Redesigning a minibinder against 2-iminobutanoate/2-iminopropanoate deaminase

A protein surface that mixes tyrosines and prolines with lysines and small polar groups poses a double problem. A binder has to cover the rings and other nonpolar atoms, while giving any polar group it buries a substitute for water. The site examined here, on an alphaproteobacterial 2-iminobutanoate/2-iminopropanoate deaminase, spreads this mixture over a helical stretch, neighbouring strands and a loop.

Target sequence: MTNIYRNPENSYSLRSVEVPTDSRMLFISGQTATDKDGNTPSDPDIQADIVYKKIIESLDQAGMTKEDLVKTNVYITDPKYTPSVYKAGQKYNPNSKQAGTLVYVKALASPEVFIEIEAIAAKK

Starting 74-residue minibinder: SSDENLTEEEKEIKAEVEREFMERAAKRGFPEEDARDFLEWFNEKVGNFLNLPGSREQLLNSLLYMLEVWREEQ

Structure prediction before any mutation:
Amino acid sequence: MTNIYRNPENSYSLRSVEVPTDSRMLFISGQTATDKDGNTPSDPDIQADIVYKKIIESLDQAGMTKEDLVKTNVYITDPKYTPSVYKAGQKYNPNSKQAGTLVYVKALASPEVFIEIEAIAAKK
Amino acid sequence: SSDENLTEEEKEIKAEVEREFMERAAKRGFPEEDARDFLEWFNEKVGNFLNLPGSREQLLNSLLYMLEVWREEQ
Repeated sequence: MTNIYRNPENSYSLRSVEVPTDSRMLFISGQTATDKDGNTPSDPDIQADIVYKKIIESLDQAGMTKEDLVKTNVYITDPKYTPSVYKAGQKYNPNSKQAGTLVYVKALASPEVFIEIEAIAAKK
Repeated sequence: SSDENLTEEEKEIKAEVEREFMERAAKRGFPEEDARDFLEWFNEKVGNFLNLPGSREQLLNSLLYMLEVWREEQ
């Protein structure tokens, strides 16, 4: 069986993605642009690029690609940073066949972190 | 431009979202010029705004919130 995509209104706005029980699942922890030394770039465009690259790296390590994403949760500390996420998403996450959540939060783990993305992938 | 990689169906969906955005912005009291200027700026900055997953309602809410913040910074 393959994934079941439900969106009765249009192809861009999925209500749900149902994953068959015979798929292997990958749960990707929330990624931020903070490096191993604790430094976070101040440019939101650079932060968004780094976050998506880390998601792609996690997929690659599991033998998956961005086409295997089924859920993405986006956390942003201010609407002014949202265009950076959309811009990077065009490059790294163009697949619309996934469930999604985008919320604005008061803060992330530190004040320099504007963007955090967690994701779920599934592949047969 | 933002439309370069869109199919005809995607162009129609994008136009429908933009029309709904303009209607909701007007209902919230935003000048038509500001909402159009924001959309033009946003399309140039991000390219294809249909690329994030989520509901059409979530996209429209986010666009309206971004318009509000963008306008305050102008």

All structures and binding effects described here are computed, not measured.

Initially, binder helices 2 and 3 lie against the target's helical stretch around P79, P83 and Y86. The binder loop between them reaches target Y12, S13 and G100. Each trial changes the reference, meaning the best design so far, and is compared with it.

Trial 1 makes N51F, S55E and Y65L. In the binder loop, N51 rests on target G89 and Q90 and S55 grazes S13, while Y65 in helix 3 covers target P79 and Y104. The variant ranks about level, so the reference stays. F51 meets target Y12 and Q90, E55 forms a salt bridge with target R15, and L65 keeps the tyrosine's partners. Losses elsewhere, including binder K45's salt bridge to target D45, may cancel the gains.

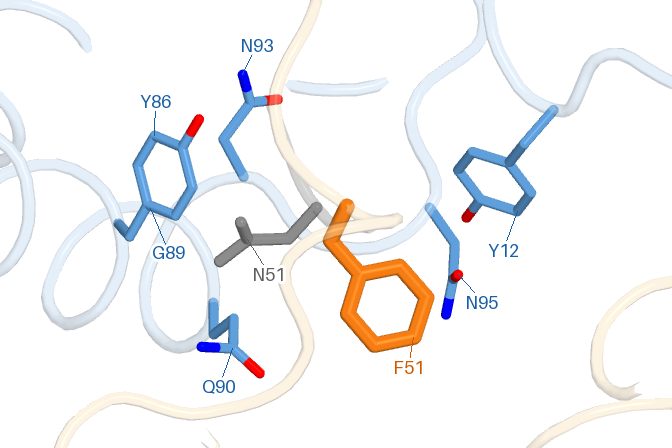
N51F near target Y12, G89 and Q90, with the old side chain gray, the new one orange and target residues blue. Dashes in these pictures mark polar contacts in a single prediction; only those that persist from model to model count as bonds in the text.

Trial 2 combines E10D, F49I, Y65F and V69I. E10 in helix 1 has no steady partner, loop residue F49 touches target Y86, and Y65 and V69 share target P79. This design ranks worse. It has no reliable placement on the target, so contacts cannot explain the drop.

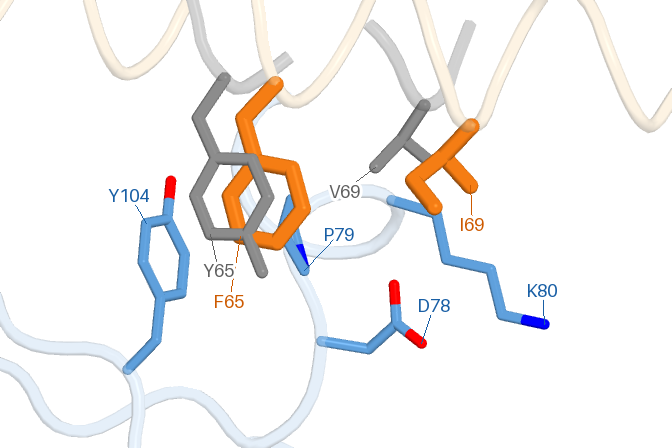
Y65F and V69I beside target P79, K80 and Y104.

Trial 3 introduces V46L, N51L and R56L. V46 in helix 2 sits against target P83, Y86 and K87, N51 touches target G89 and Q90, and R56 in helix 3 has a backbone hydrogen bond with target S13. Binding is predicted to weaken greatly, and no dependable complex emerges. Leucine may be too long for the valine's space, though any of the changes could be responsible.

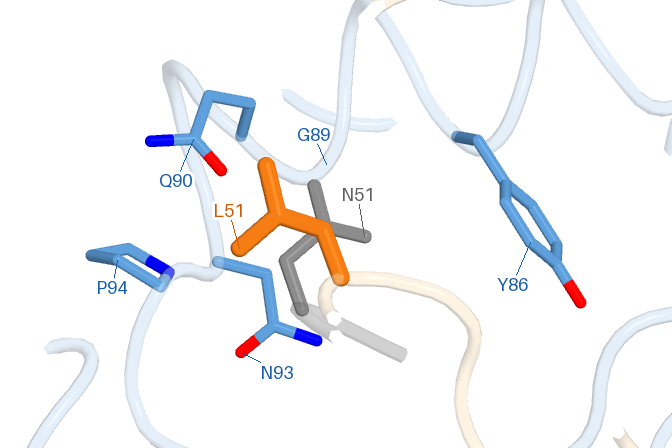
N51L overlaid on the reference pose, near target G89 and Q90.

Trial 4 tests F49W, R56K, Y65F and M66R. The first three positions contact target Y86, S13 and the P79/Y104 pair, respectively, while M66 in helix 3 lies across target P79, T82 and P83. The variant scores far below the reference. Its position is unresolved, but putting a charge against two proline rings is plausibly costly.

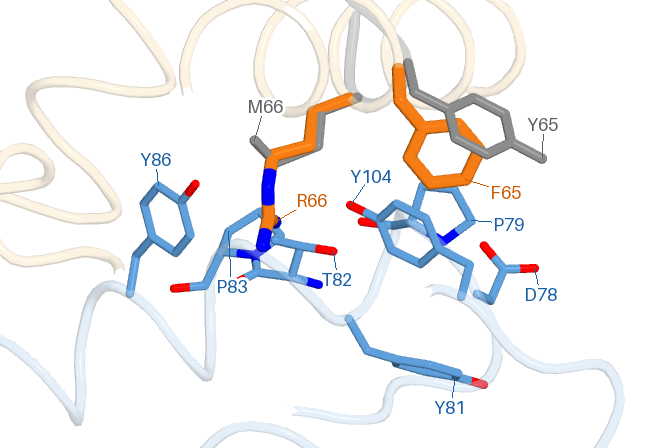
M66R and Y65F overlaid on the reference pose, by target P79, T82, P83 and Y104.

Trial 5 makes F42V, N51Y, S62L and E73Y. F42 in helix 2 covers target P83 and Y86, and N51 meets target G89 and Q90. In helix 3, S62 hydrogen-bonds to target Y104 and E73 brushes target K80. The set is expected to hurt badly. No clear binding mode appears, and the loss of an aromatic ring and of the serine hydroxyl are both possible causes.

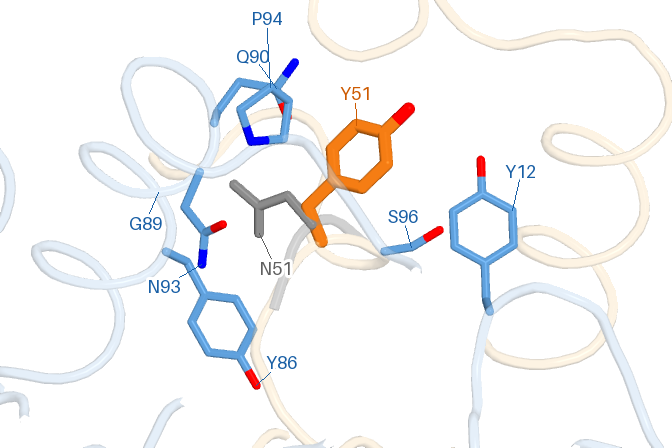
N51Y overlaid on the reference pose, near target Y12, G89 and Q90.

Trial 6 brings E9K, E10F, R56S and Q58Y. Neither helix 1 glutamate has a steady contact, R56 bonds to target S13, and Q58 skims the target strand from G100 to L102. The modelled interaction gets much weaker. With the complex uncertain, the cause remains open.

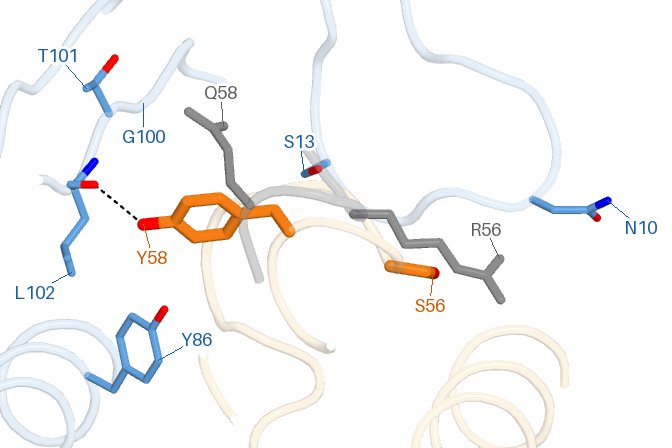
Q58Y and R56S near target S13, G100, T101 and L102.

Trial 7 combines I13L, N51K, P53I and Y65L. I13 in helix 1 touches target Y12, N51 meets target G89 and Q90, loop residue P53 rests on target Q98 and G100, and Y65 covers target P79 and Y104. The design ranks better, and all four changes enter the reference. I53 now lies against target Y86, G100, T101 and L102. L13 adds target S11, K51 makes only glancing contacts, L65 keeps the same partners, and binder F49 leaves target Y86. Isoleucine filling the space between the target's helix and strand is a likely contributor, although it is not tested alone.

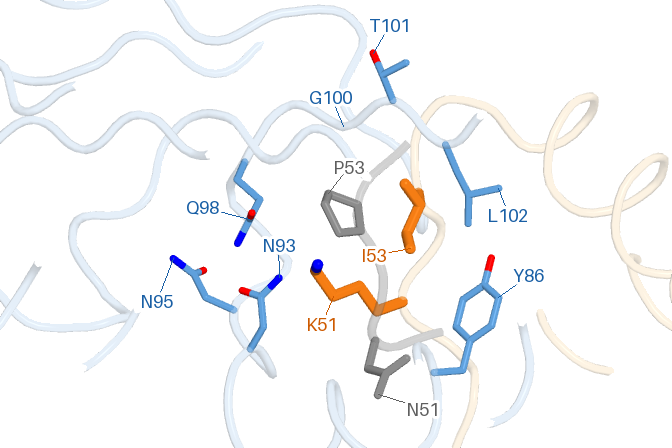
P53I and N51K with target Y86, Q98, G100, T101 and L102.

Trial 8 pairs F49H with M66K. F49 now only grazes target Q90, whereas M66 still covers target P79, T82 and P83. The pair is predicted to weaken binding sharply and yields no trustworthy arrangement. As in trial 4, a charge on this largely nonpolar patch is a reasonable suspect.

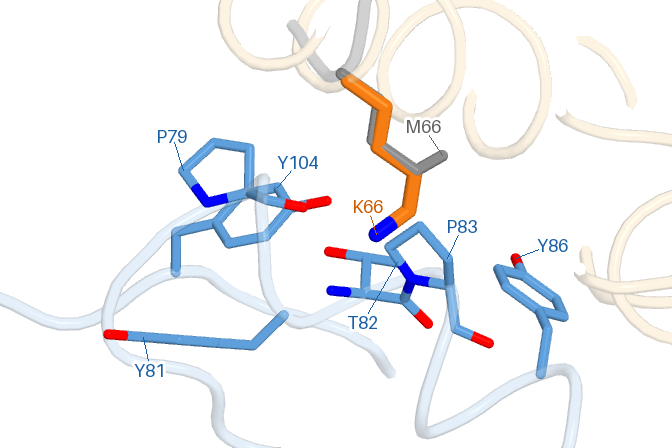
M66K overlaid on the reference pose, against target P79, T82 and P83.

Trial 9 makes L13I and S62F. L13 contacts target S11 and Y12, and S62 both touches and hydrogen-bonds to target Y104. The result ranks far worse and cannot be placed reliably. Since L13I restores a starting residue, suspicion falls on the phenylalanine, whose bulky ring cannot replace the hydrogen bond.

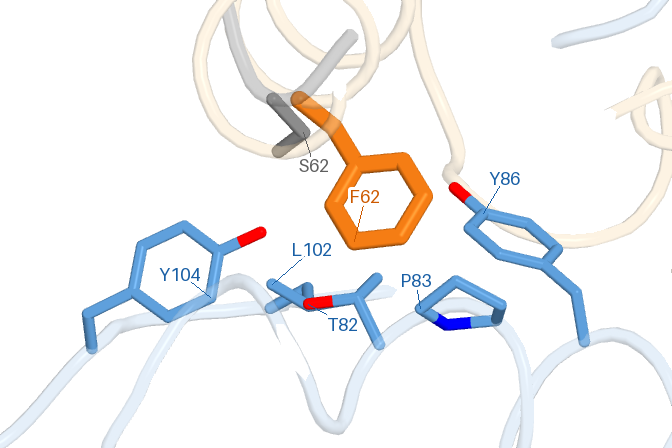
S62F overlaid on the reference pose, among target Y86, L102 and Y104.

Trial 10 tests W41V, K45M and L52Y. W41 and K45 in helix 2 both lean on target P83, K45 also pairs with target D45, and loop residue L52 brushes target S13. The variant scores far below the reference. Its geometry is uncertain, but losing the broad tryptophan ring and the lysine's charge could loosen helix 2 from the target.

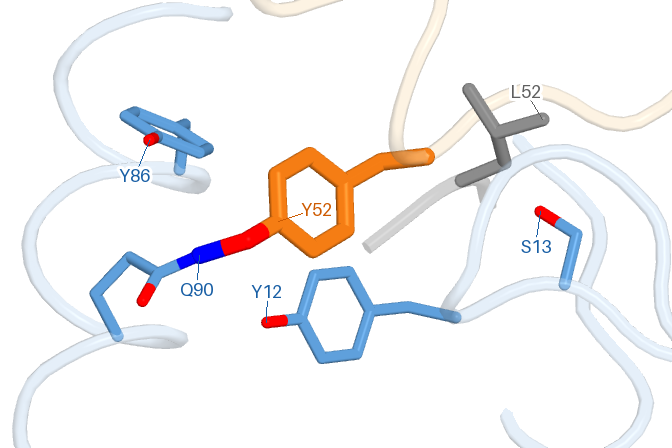
L52Y near target Y12, S13, Y86 and Q90.

Trial 11 pairs K45Y with L59Q. Besides meeting target D45 and P83, K45 sits near the like charge of target K87. L59 in helix 3 hardly reaches target Y86. The modelled interaction gets stronger, and both changes are carried forward. Y45 hydrogen-bonds to target D45 and lies against P83 and K87, while Q59 only skims target S13. Tyrosine plausibly keeps a polar link while removing repulsion, though L59Q may also contribute.

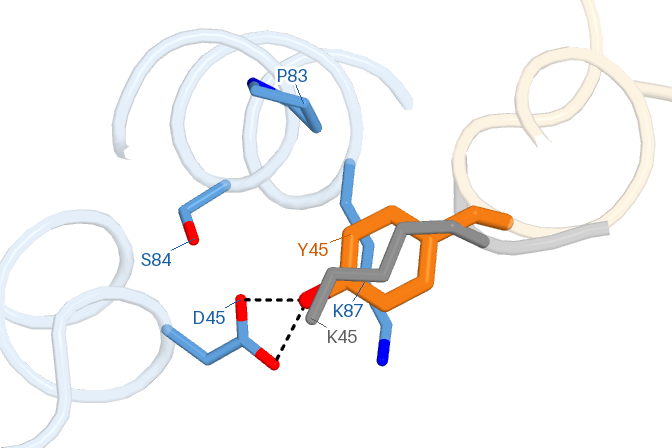
K45Y with target D45, P83 and K87.

Trial 12 introduces V46M and I53M. V46 sits on target P83 and Y86, and I53 nestles among target V74, Y86 and G100 to L102. They also make backbone hydrogen bonds with target Q90 and Y86, respectively. These changes are expected to hurt severely, and no convincing complex forms. Methionine is also hydrophobic, which suggests that a compact, branched shape matters at one or both positions.

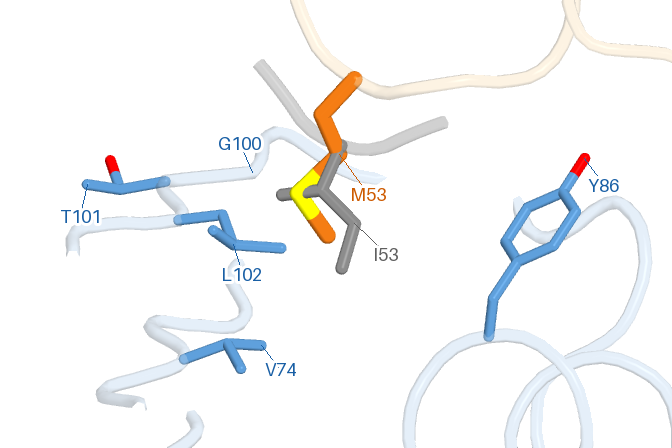
I53M among target V74, Y86, G100, T101 and L102.

Trial 13 makes L52M, S62Q and V69A. L52 now rests on target Y86, S62 bonds to target Y104, and V69 touches target P79 and K80. Binding is predicted to strengthen, so this becomes the reference. M52 retains target Y86 and adds a backbone hydrogen bond with target S13. Q62 hydrogen-bonds to target Y86 and touches L102, and A69 keeps only target K80. Glutamine's longer polar reach and the new loop bond may outweigh the losses, which include binder F42's packing and Y45's bond to target D45.

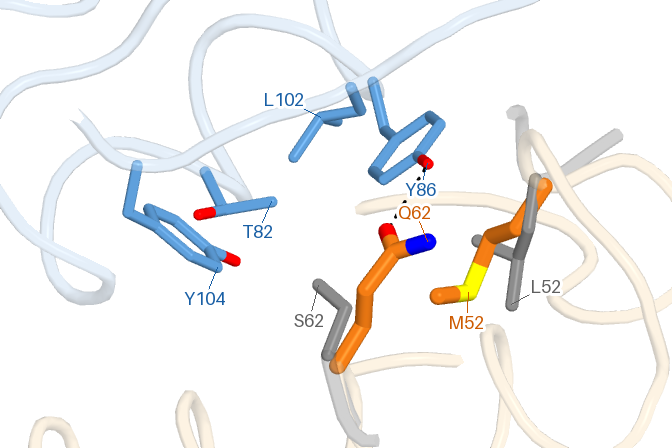
S62Q and L52M with target Y86, L102 and Y104.

Trial 14 combines E9D, L50F and M66E. E9 grazes target N10, loop residue L50 lies on target Y12, and M66 covers target T82 and P83. The design ranks far worse. D9 brushes target Y12, F50 stays on it, and E66 sits against target P79 and T82. Burying a carboxylate and losing binder E10's hydrogen bond to target Y12 probably cost more than helix 2 regains in contacts.

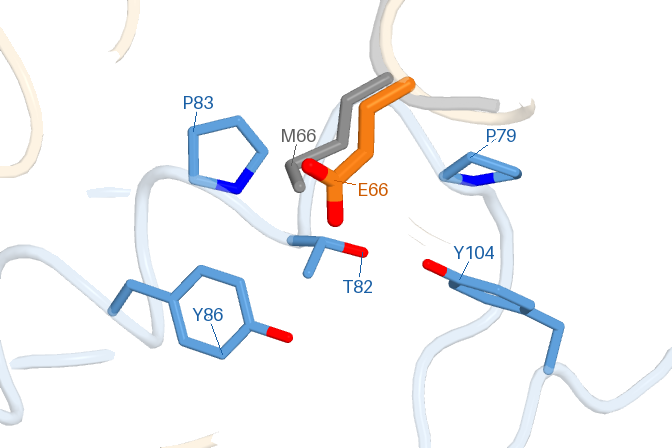
M66E beside target P79, T82 and P83.

Trial 15 tests L13T, V46Y and G47A. L13 and G47 lightly touch target N10 and Q90, respectively, while V46 engages target P83, Y86 and Q90. The modelled interaction becomes much weaker. The binder shifts, T13 meets target Y12, Y46 finds no steady partner, and binder E10 and I53 lose their hydrogen bonds. Tyrosine may simply not fit, consistent with the other large replacements for V46.

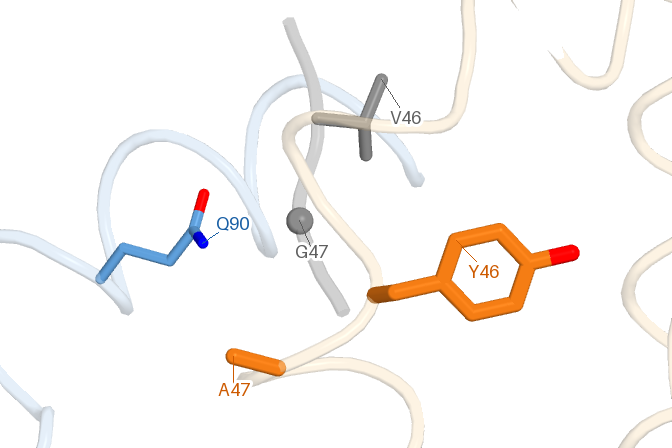
V46Y and G47A near target Q90, with the previous binder overlaid on the new pose.

Trial 16 makes L13E, E20Q and W41Y. L13 skims target N10, E20 in helix 1 has no steady contact, and W41 rests on target P83. This variant scores far below the reference. Again the binder moves: E13 meets target Y12, Q20 stays free, Y41 scarcely reaches target P83, and the same E10 and I53 bonds disappear. The smaller ring or the new charge could be unsettling the fit.

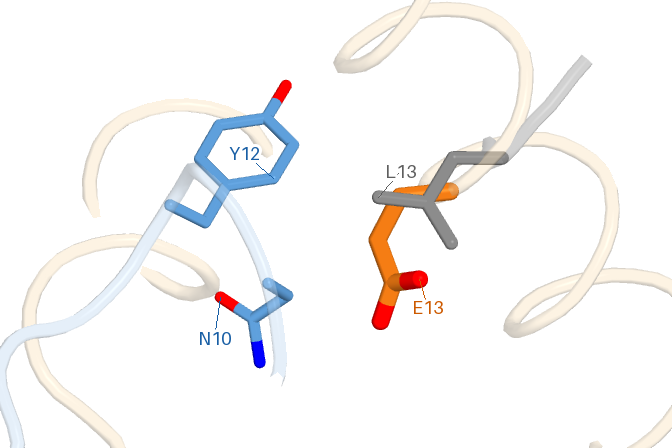
L13E beside target N10 and Y12.

Trial 17 brings L50H, R56E, M66R and A69E. L50 touches target Y12, R56 grazes target N10, M66 covers target T82 and P83, and A69 meets target K80. Binding is predicted to weaken greatly, with no reliable placement. Making three nonpolar contacts polar or charged is a plausible cause.

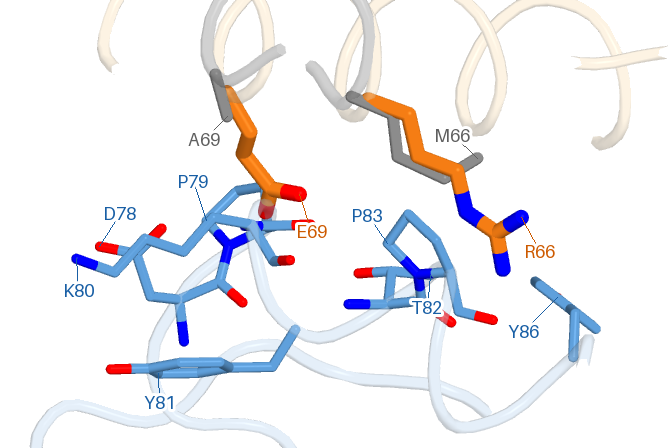
M66R and A69E overlaid on the reference pose, near target P79, K80, T82 and P83.

The best design comes from trial 13 and carries I13L, K45Y, N51K, L52M, P53I, L59Q, S62Q, Y65L and V69A. It ranks far better than the start, and its interface is predicted with confidence.

Final sequence: SSDENLTEEEKELKAEVEREFMERAAKRGFPEEDARDFLEWFNEYVGNFLKMIGSREQQLNQLLLMLEAWREEQ

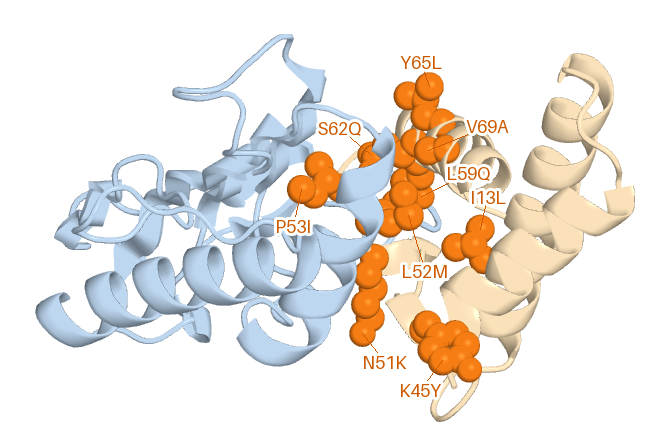
The final complex, with the target pale blue, the binder pale orange and side chains that differ from the start as orange spheres.

The predictions favor a binder that surrounds target Y86, with compact branched residues at 46 and 53, methionine at 52 and a hydrogen-bonding glutamine at 62. They favor nonpolar cover for the target's prolines, with binder W41 and M66 on P83 and L65 on P79 and Y104, while alanine suffices at 69. The target loop is held by binder L50 and E10 at Y12, and by backbone hydrogen bonds from binder M52 and G54 to S13. Near target K87, a neutral tyrosine at binder position 45 appears preferable to lysine.

The predictions disfavor charge at binder position 66, larger residues at 46, bulky hydrophobic residues at 62 and smaller replacements for W41. Every variant replacing binder R56 also ranks far worse, for reasons the contacts leave unclear. Because the changes always come in groups, each of these preferences is an inference.